# Fitting an antibody to a cyanobacterial low-complexity protein

How does an antibody grip a surface that water already suits? This site, on a low-complexity protein from Cyanobacteriota, mixes aspartates, serines and asparagines with aromatic and aliphatic side chains. A binder has to cover the oily parts while compensating any polar group it pulls away from water.

Target sequence: MSNANLSGANLSDTDLFGANLSGAYLSNADLRNAYLSCAYLSDANLSGVNLFDANLSDAIVVNALFGRNEGLTEDMKHDLEQRGAIFGDRPPVLTPH

Starting antibody Fv: VH: QVHLQQSGAELMKPGASVKISCKATGYTFTLYALEWVKQRPGHGLEWLGEITPRNGFTHYNEKFKGKATFTTDTSSNTAYMQLSSLTSEDSAVYYCSRIFTLLGEAYWGQGTSVTVSS VL: DIVMTQATPSIPVTPGESVSISCRSNKSLPEDLAVRLLYWFLQRPGQSPRLLIFRASDRASGVPDRFSGSGSGTAFTLRISRVEAADVGIYFCLQRSSRRYTFGAGTKLELK

Co-folded model of the target and the binder:
């Protein structure tokens, strides 16, 4: 599935454990309740993806593009950025006071 | 520094229930599934299942479905495992664990010994 | 379900010897998952497991280079060169597949 075009796909409730989605085009896809643990998402486009209740534990997200994602709290976005994800809809986070 | 701190040892009677806690610090608790593991002498390690704290979703090893129940309290970064209808087969050390594949790091609680008197 | 087999339950060694511990699965996973999600742990008596090797061959931080891992497919090996007294304990592999963690039964390393 690497480099696959899955833009707008309905992948809600899908078991994607360890799935190879490297470089995939997932923009505006529905990944609600998806199990993405250990999935390869490096370089994937996840902008506009609905991630409500999705499991991103241990997902590889280096250079994955996020933005306008439902279901991500600020703490989760920060953690994904620490894992190398890019949030194209946010200004850079400045050091808190 | 990731740390998993478990509750203390339990001495239990057959037929009772016990609840073990695991307090997580040093990482984003809600984002990562937490694993529970059973270790009996002579039986090695058995994975009991996992819980994802952000939504409370669980996945149990079928052998332990109905025996173990996982919950979390995300306000206190604490996971719980309850064991019901205890028998001598439940006497074991129980661990919570988080393995970070990308970081080459693994964290285990110190273990909680449960002893069910015969 | 995946079963991880460590065929040798105990290995007696003399300090300074090298030893190999094997772990074999009963089913093939996609190759990248089999390797990426294969771990080796050491558990000393009364202690929690300590990670030695992740991704089948990568040493965890602080693990001496006399520990090395290899393998692919269904067969994996942990090698310990120049065994020391501090290396005694139970070594086990862990394979994650699907949503499960599957442990080998362990191989006890003990001094002769």
């Amino acid at each position: 599935m690497s480099n696959a075009n899955l833009s707008g796909a309905n992948l809600s409730d899908t078991d994607l454990f360890g799935a190879n989605l490297s470089g995939a085009y997932l923009s505006n896809a529905d990944l609600r309740n998806a199990y993405l643990s250990c999935a390869y998402l490096s370089d994937a486009n996840l902008s506009g993806v609905n991630l409500f209740d999705a499991n991103l534990s241990d997902a590889i997200v280096v250079n994955a593009l996020f933005g306008r994602n439902e279901g991500l709290t600020e703490d989760m976005k920060h953690d994904l950025e620490q894992r190398g994800a890019i949030f194209g809809d946010r200004p850079p986070v400045l050091t808190p006071h | 520094q990731v740390h998993l701190q478990q509750s203390g040892a339990e001495l239990m009677k057959p037929g009772a229930s016990v609840k073990i806690s695991c307090k997580a610090t040093g990482y984003t608790f809600t984002l990562y599934a937490l694993e529970w593991v059973k270790q009996r002498p002579g039986h090695g390690l058995e994975w009991l299942g996992e819980i994802t704290p952000r939504n409370g979703f669980t996945h149990y090893n079928e052998k332990f479905k109905g025996k173990a129940t996982f919950t979390t309290d995300t306000s206190s970064n604490t996971a719980y495992m309850q064991l019901s209808s205890l028998t001598s087969e439940d006497s074991a050390v129980y661990y919570c664990s988080r393995i970070f594949t990308l970081l080459g790091e693994a964290y285990w609680g110190q273990g909680t010994s449960v002893t069910v008197s015969s | 379900d995946i079963v991880m087999t460590q065929a040798t339950p105990s290995i007696p060694v003399t300090p300074g010897e090298s030893v190999s511990i094997s772990c074999r699965s009963n089913k093939s996973l996609p190759e990248d998952l089999a390797v990426r999600l294969l771990y080796w742990f050491l558990q000393r008596p009364g202690q929690s497991p300590r990670l030695l090797i992740f991704r089948a061959s990568d040493r965890a931080s602080g693990v001496p280079d006399r520990f090395s891992g290899s393998g692919s497919g269904t067969a994996f090996t942990l090698r310990i060169s120049r065994v020391e007294a501090a290396d005694v304990g139970i070594y086990f592999c862990l394979q994650r597949s699907s949503r499960r963690y599957t442990f080998g039964a362990g191989t006890k390393l003990e001094l002769k």

All structures and binding outcomes here are computer predictions, with nothing measured. Each trial is compared with the parent, the best design so far. Antibody residues are marked VH or VL and numbered sequentially along each chain; unmarked residues are the target's.

## VH glutamate 50 to valine, VL serine 97 to methionine

VH Glu50 hydrogen-bonds to Tyr35, while VL Ser97 grazes Phe17. Do these substitutions weaken binding?

Result: Yes, predicted binding falls sharply. No reliable bound structure emerges. Valine cannot keep the hydrogen bond, but either substitution could be responsible.

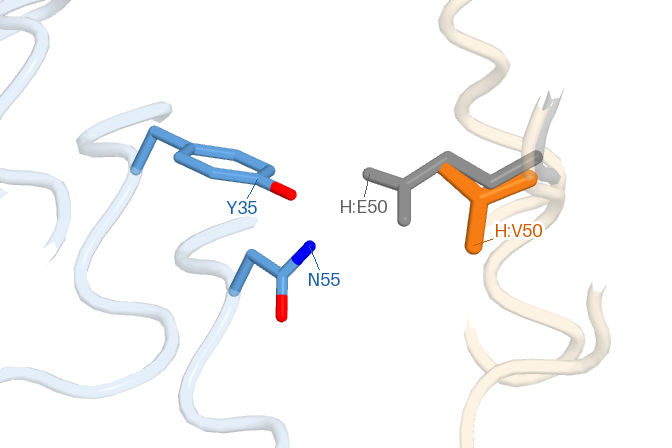
VH glutamate 50 to valine, overlaid on the parent's pose, with the old side chain gray, the new one orange, and target Tyr35 and Asn55 blue. These views use one predicted model apiece and draw its polar contacts as dashes; a bond that most other predictions lack is treated as absent in the text.

## VH leucine 31 to glutamine, VL serine 98 to valine

VH Leu31 rests against Met76 and Asp79, and VL Ser98 brushes Asp15 and Phe17. Can I order this pair without worrying about losing binding?

Result: No, binding is expected to drop steeply. The antibody's placement becomes uncertain, so contacts cannot explain the loss.

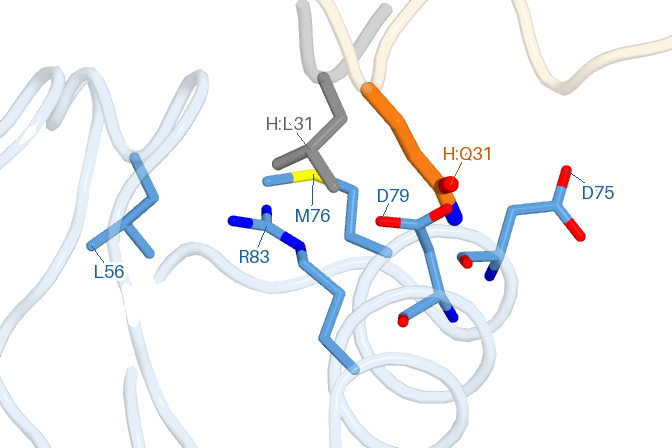
VH leucine 31 to glutamine, overlaid on the parent's pose near Met76 and Asp79.

## VH threonine 52 to glutamine, VL arginine 99 to tyrosine

VH Thr52 hydrogen-bonds to Asn55. VL Arg99 forms a salt bridge with Asp15 and lies against Tyr35. Is replacing both an upgrade?

Result: No, a large predicted downgrade. There is no trustworthy pose to inspect, though tyrosine lacks the charge for that salt bridge.

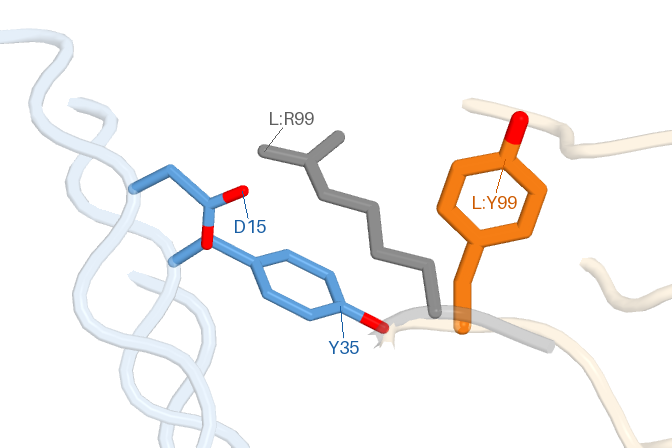
VL arginine 99 to tyrosine, with Asp15 and Tyr35.

## VL arginine 96 to lysine

VL Arg96 touches Phe17 and Cys38, hydrogen-bonds to Tyr35 and Ser37, and pairs with negatively charged Asp58. Does lysine weaken binding?

Result: Yes, severely in the prediction, leaving no dependable pose. Lysine keeps the charge, so arginine's flat, branched tip probably matters for reaching several partners at once.

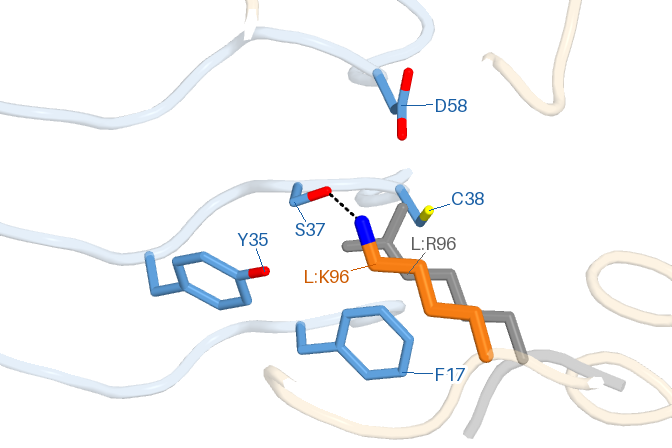
VL arginine 96 to lysine, with Tyr35, Ser37 and Asp58.

## VH leucine 102 to aspartate

VH Leu102, in CDR-H3, leans on Ile60. Can I order aspartate without sacrificing binding?

Result: Yes, binding is predicted to improve, and this becomes the parent. VH Asp102 only skims Asp58 and Ile60, and VH Leu31 loses Met76, but VH Thr101 gains hydrogen bonds to Asp58. The benefit may be indirect, through how the loop settles.

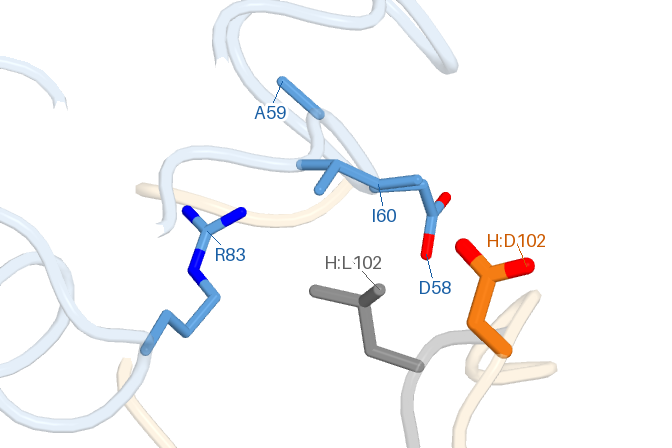
VH leucine 102 to aspartate, with Asp58 and Ile60.

## VH arginine 98 to glutamate, VL serine 98 to threonine

VH Arg98 hydrogen-bonds to Ser57 and forms a salt bridge with Asp58. VL Ser98 now bonds to Asp15 and touches Phe17. Is this pair an upgrade?

Result: No, a major computed downgrade. VH Glu98 finds no lasting partner, and VL Thr98 merely grazes Phe17. Reversing the charge beside Asp58 is a plausible cause, though it is not tested alone.

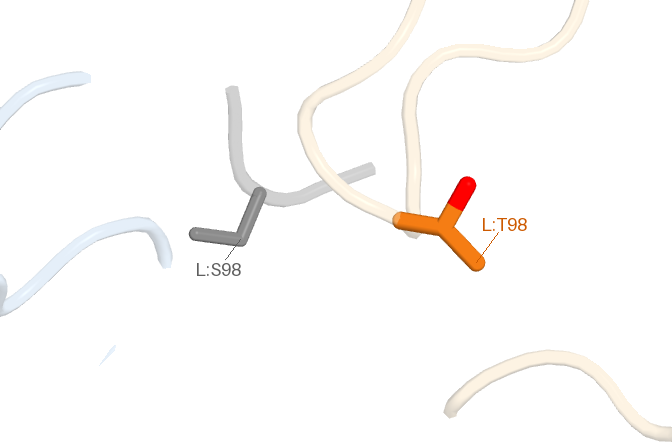
VL serine 98 to threonine, with the parent overlaid on the new pose.

## VH phenylalanine 100 to leucine, VL leucine 33 to isoleucine

VH Phe100 hardly reaches Asp58, and VL Leu33 sits against Gly18. Do these substitutions weaken binding?

Result: Yes, modelled binding is much weaker. Both positions keep their contacts, so nothing local explains it. Farther away, VH Thr28 and VH Tyr32 lose packing against Asp79.

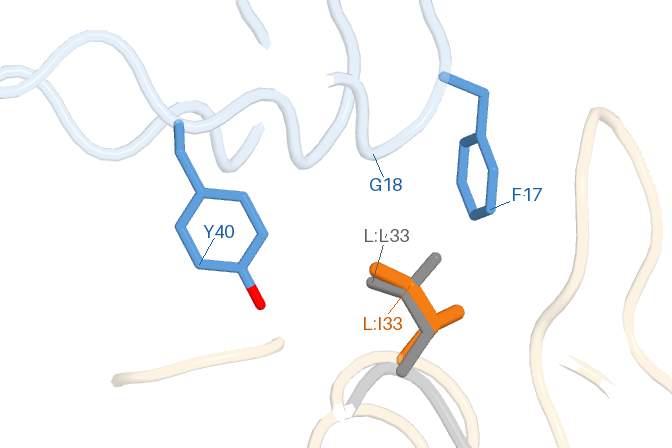
VL leucine 33 to isoleucine, with Phe17, Gly18 and Tyr40.

## VH threonine 52 to serine

VH Thr52, in CDR-H2, hydrogen-bonds to Asn55. Is serine safe to order?

Result: No, binding is expected to drop. Serine retains a hydroxyl but makes no stable target contact. Threonine's methyl group may hold that hydroxyl in position.

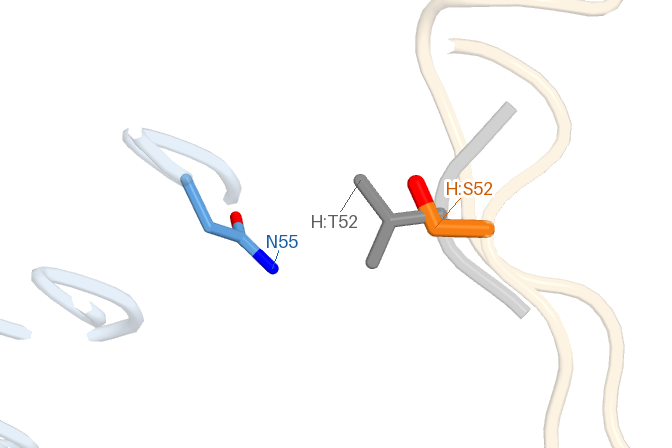
VH threonine 52 to serine, with Asn55.

## VH threonine 28 to leucine, VH leucine 31 to phenylalanine

Both CDR-H1 residues meet a target helix at Asp79. VH Thr28 hydrogen-bonds to that aspartate and also touches Asp75. Are larger hydrophobic side chains an upgrade?

Result: Yes, a predicted upgrade, and both carry forward. VH Leu28 covers Asp75 and Met76, while VH Phe31 reaches Leu56, Met76, Asp79 and Leu80. Burying more oily surface probably outweighs the lost hydrogen bond, although the credit belongs to the pair.

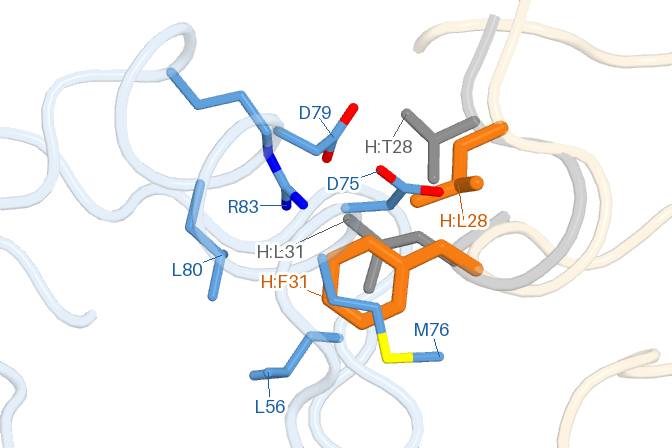
VH threonine 28 to leucine and VH leucine 31 to phenylalanine, with Leu56, Met76, Asp79 and Leu80.

## VH threonine 101 to arginine

VH Thr101 nestles against Asp58, making backbone and side-chain hydrogen bonds. Does arginine weaken binding?

Result: Yes, the predicted loss is large. VH Arg101 bonds to Tyr40 and the Cys38 backbone, but VL Asp32 loses its bond to Tyr40 and VL Leu33 leaves Gly18. Despite its new contacts, the long side chain may crowd the neighboring VL loop.

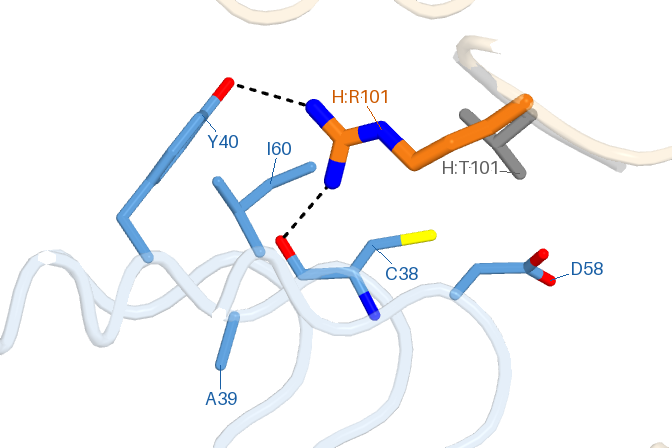
VH threonine 101 to arginine, with Cys38, Tyr40, Asp58 and Ile60.

## VH threonine 101 to proline

The parent still has VH Thr101 bonded to Asp58. Can I order proline without losing binding?

Result: Yes, predicted binding holds about steady. VH Pro101 touches Asp58 without the hydrogen bonds, suggesting that a compact, rigid residue can make up for them. The parent keeps threonine.

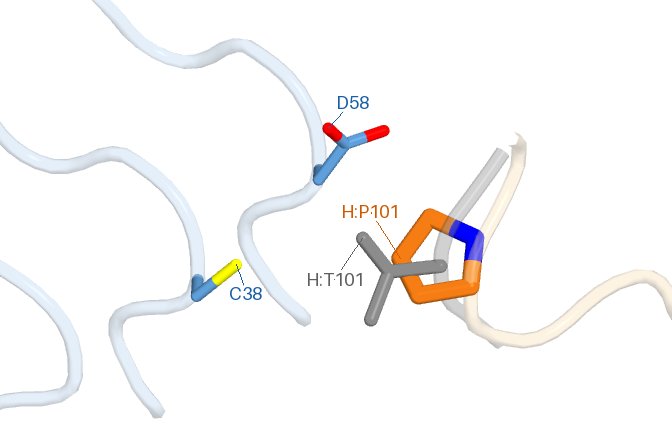
VH threonine 101 to proline, with Cys38 and Asp58.

## VH arginine 98 to histidine

In this parent, VH Arg98 retains its salt bridge with Asp58. Is histidine an upgrade?

Result: No, a steep predicted downgrade. VH His98 has no persistent contact, and hydrogen bonds to Tyr35, Asn55 and Ser57 vanish elsewhere. Shorter and mostly neutral, histidine probably cannot hold Asp58.

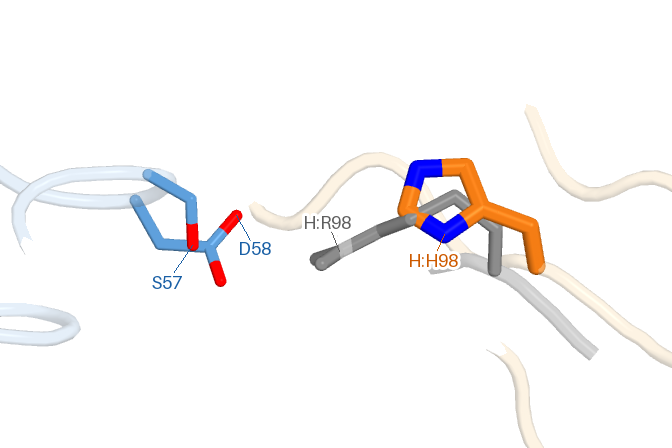
VH arginine 98 to histidine, with Ser57 and Asp58.

## VH glutamate 50 to aspartate, VL leucine 33 to tyrosine

VH Glu50 bonds to Tyr35, while VL Leu33 touches Gly18 and Tyr40. Does this pair weaken binding?

Result: Yes, computed binding falls a long way. VH Asp50 scarcely reaches Tyr35, and VL Tyr33 lies against Asn20 instead. The shorter acid, the bulkier ring or both could be responsible.

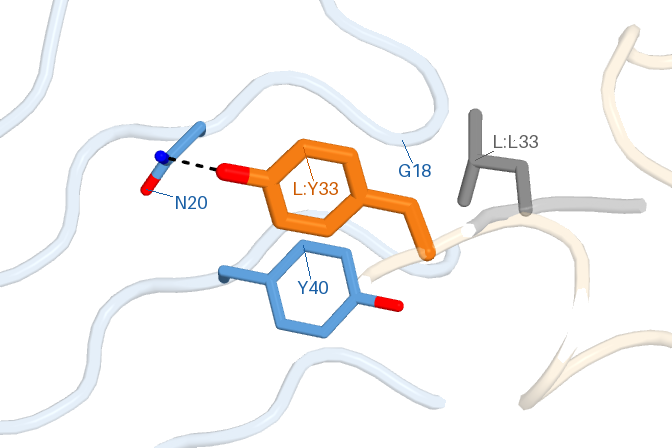
VL leucine 33 to tyrosine, with Gly18, Asn20 and Tyr40.

## VH arginine 54 to aspartate, VH threonine 101 to valine

VH Arg54 lies along Asp53 and Met76 and bonds to the backbones of Ala54 and Gly71. VH Thr101 holds Asp58. Can I safely order both substitutions?

Result: No, expected binding drops sharply. VH Asp54 puts a negative charge near Asp53, while VH Val101 touches Cys38 and Asp58 without hydrogen bonding. Repulsion likely contributes, but valine's share is unknown.

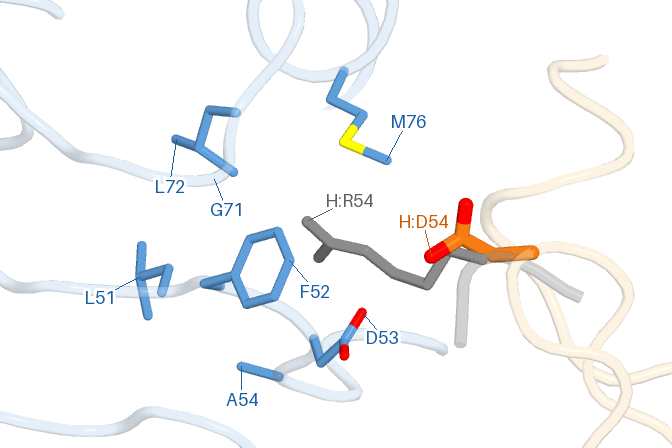
VH arginine 54 to aspartate, with Asp53, Ala54, Gly71 and Met76.

## VH tyrosine 32 to alanine

VH Tyr32 contacts Ser57, Asp79 and Arg83, with a hydrogen bond to Asp79. Is alanine an upgrade?

Result: No, a predicted downgrade. VH Ala32 just brushes Ser57 and is presumably too small to reach the helix.

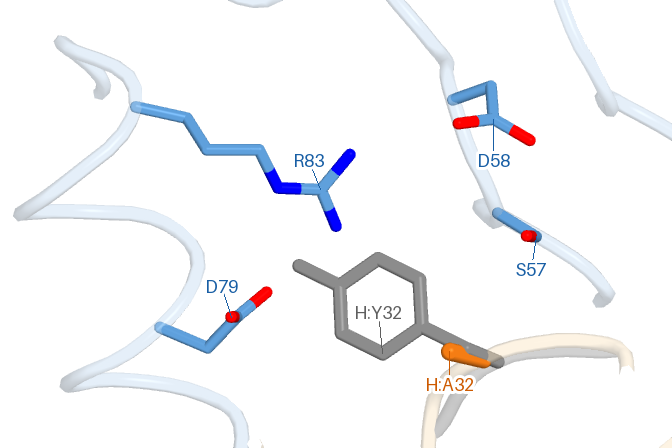
VH tyrosine 32 to alanine, with Ser57, Asp79 and Arg83.

## VH aspartate 102 to arginine, VL arginine 96 to histidine

VH Asp102 now rests on Ile60, and VL Arg96 engages Phe17, Ser37, Cys38 and Asp58. Does replacing them weaken binding?

Result: Yes, predicted binding declines. VH Arg102 reaches Arg83 and the Gln82 backbone, but VL His96 keeps only Phe17. Losing VL Arg96's polar network may be the cost, consistent with the lysine trial, though the two effects are not separated.

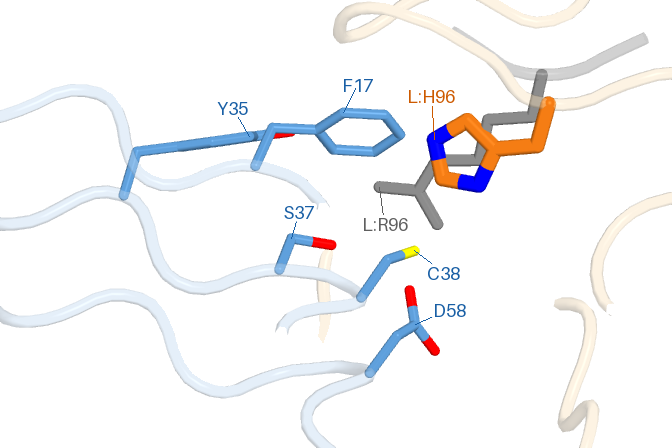
VL arginine 96 to histidine, with Phe17, Ser37 and Asp58.

## What this target wants

The best design combines VH threonine 28 to leucine, VH leucine 31 to phenylalanine and VH leucine 102 to aspartate. Its predicted binding is far better than the start's, with moderate confidence in the modelled interface.

Final sequence: VH: QVHLQQSGAELMKPGASVKISCKATGYLFTFYALEWVKQRPGHGLEWLGEITPRNGFTHYNEKFKGKATFTTDTSSNTAYMQLSSLTSEDSAVYYCSRIFTDLGEAYWGQGTSVTVSS VL: DIVMTQATPSIPVTPGESVSISCRSNKSLPEDLAVRLLYWFLQRPGQSPRLLIFRASDRASGVPDRFSGSGSGTAFTLRISRVEAADVGIYFCLQRSSRRYTFGAGTKLELK

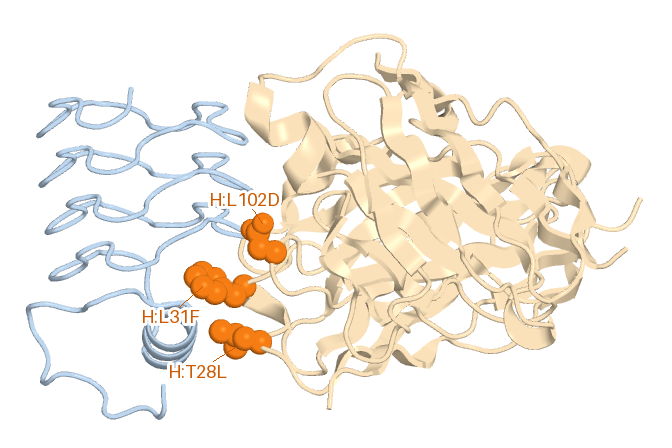
The final complex, with the target pale blue, the antibody pale orange and the substituted side chains as orange spheres.

At the helix around Met76, the predictions favor hydrophobic bulk from VH Leu28 and VH Phe31 together, with VH Tyr32 reaching Asp79. At Asp58, they favor arginine at both VH 98 and VL 96. Nearby, compact threonine or proline suits VH 101, and aspartate beats leucine at VH 102.

They also favor VH Thr52 for its bond to Asn55. Paired trials give less direct support for keeping VH Glu50, VH Arg54, VL Leu33 and VL Arg99.

The predictions argue against acids at VH 54 and VH 98, which face target aspartates, and against a long side chain at VH 101. Even conservative substitutions deserve caution where a hydrogen bond depends on precise reach and shape.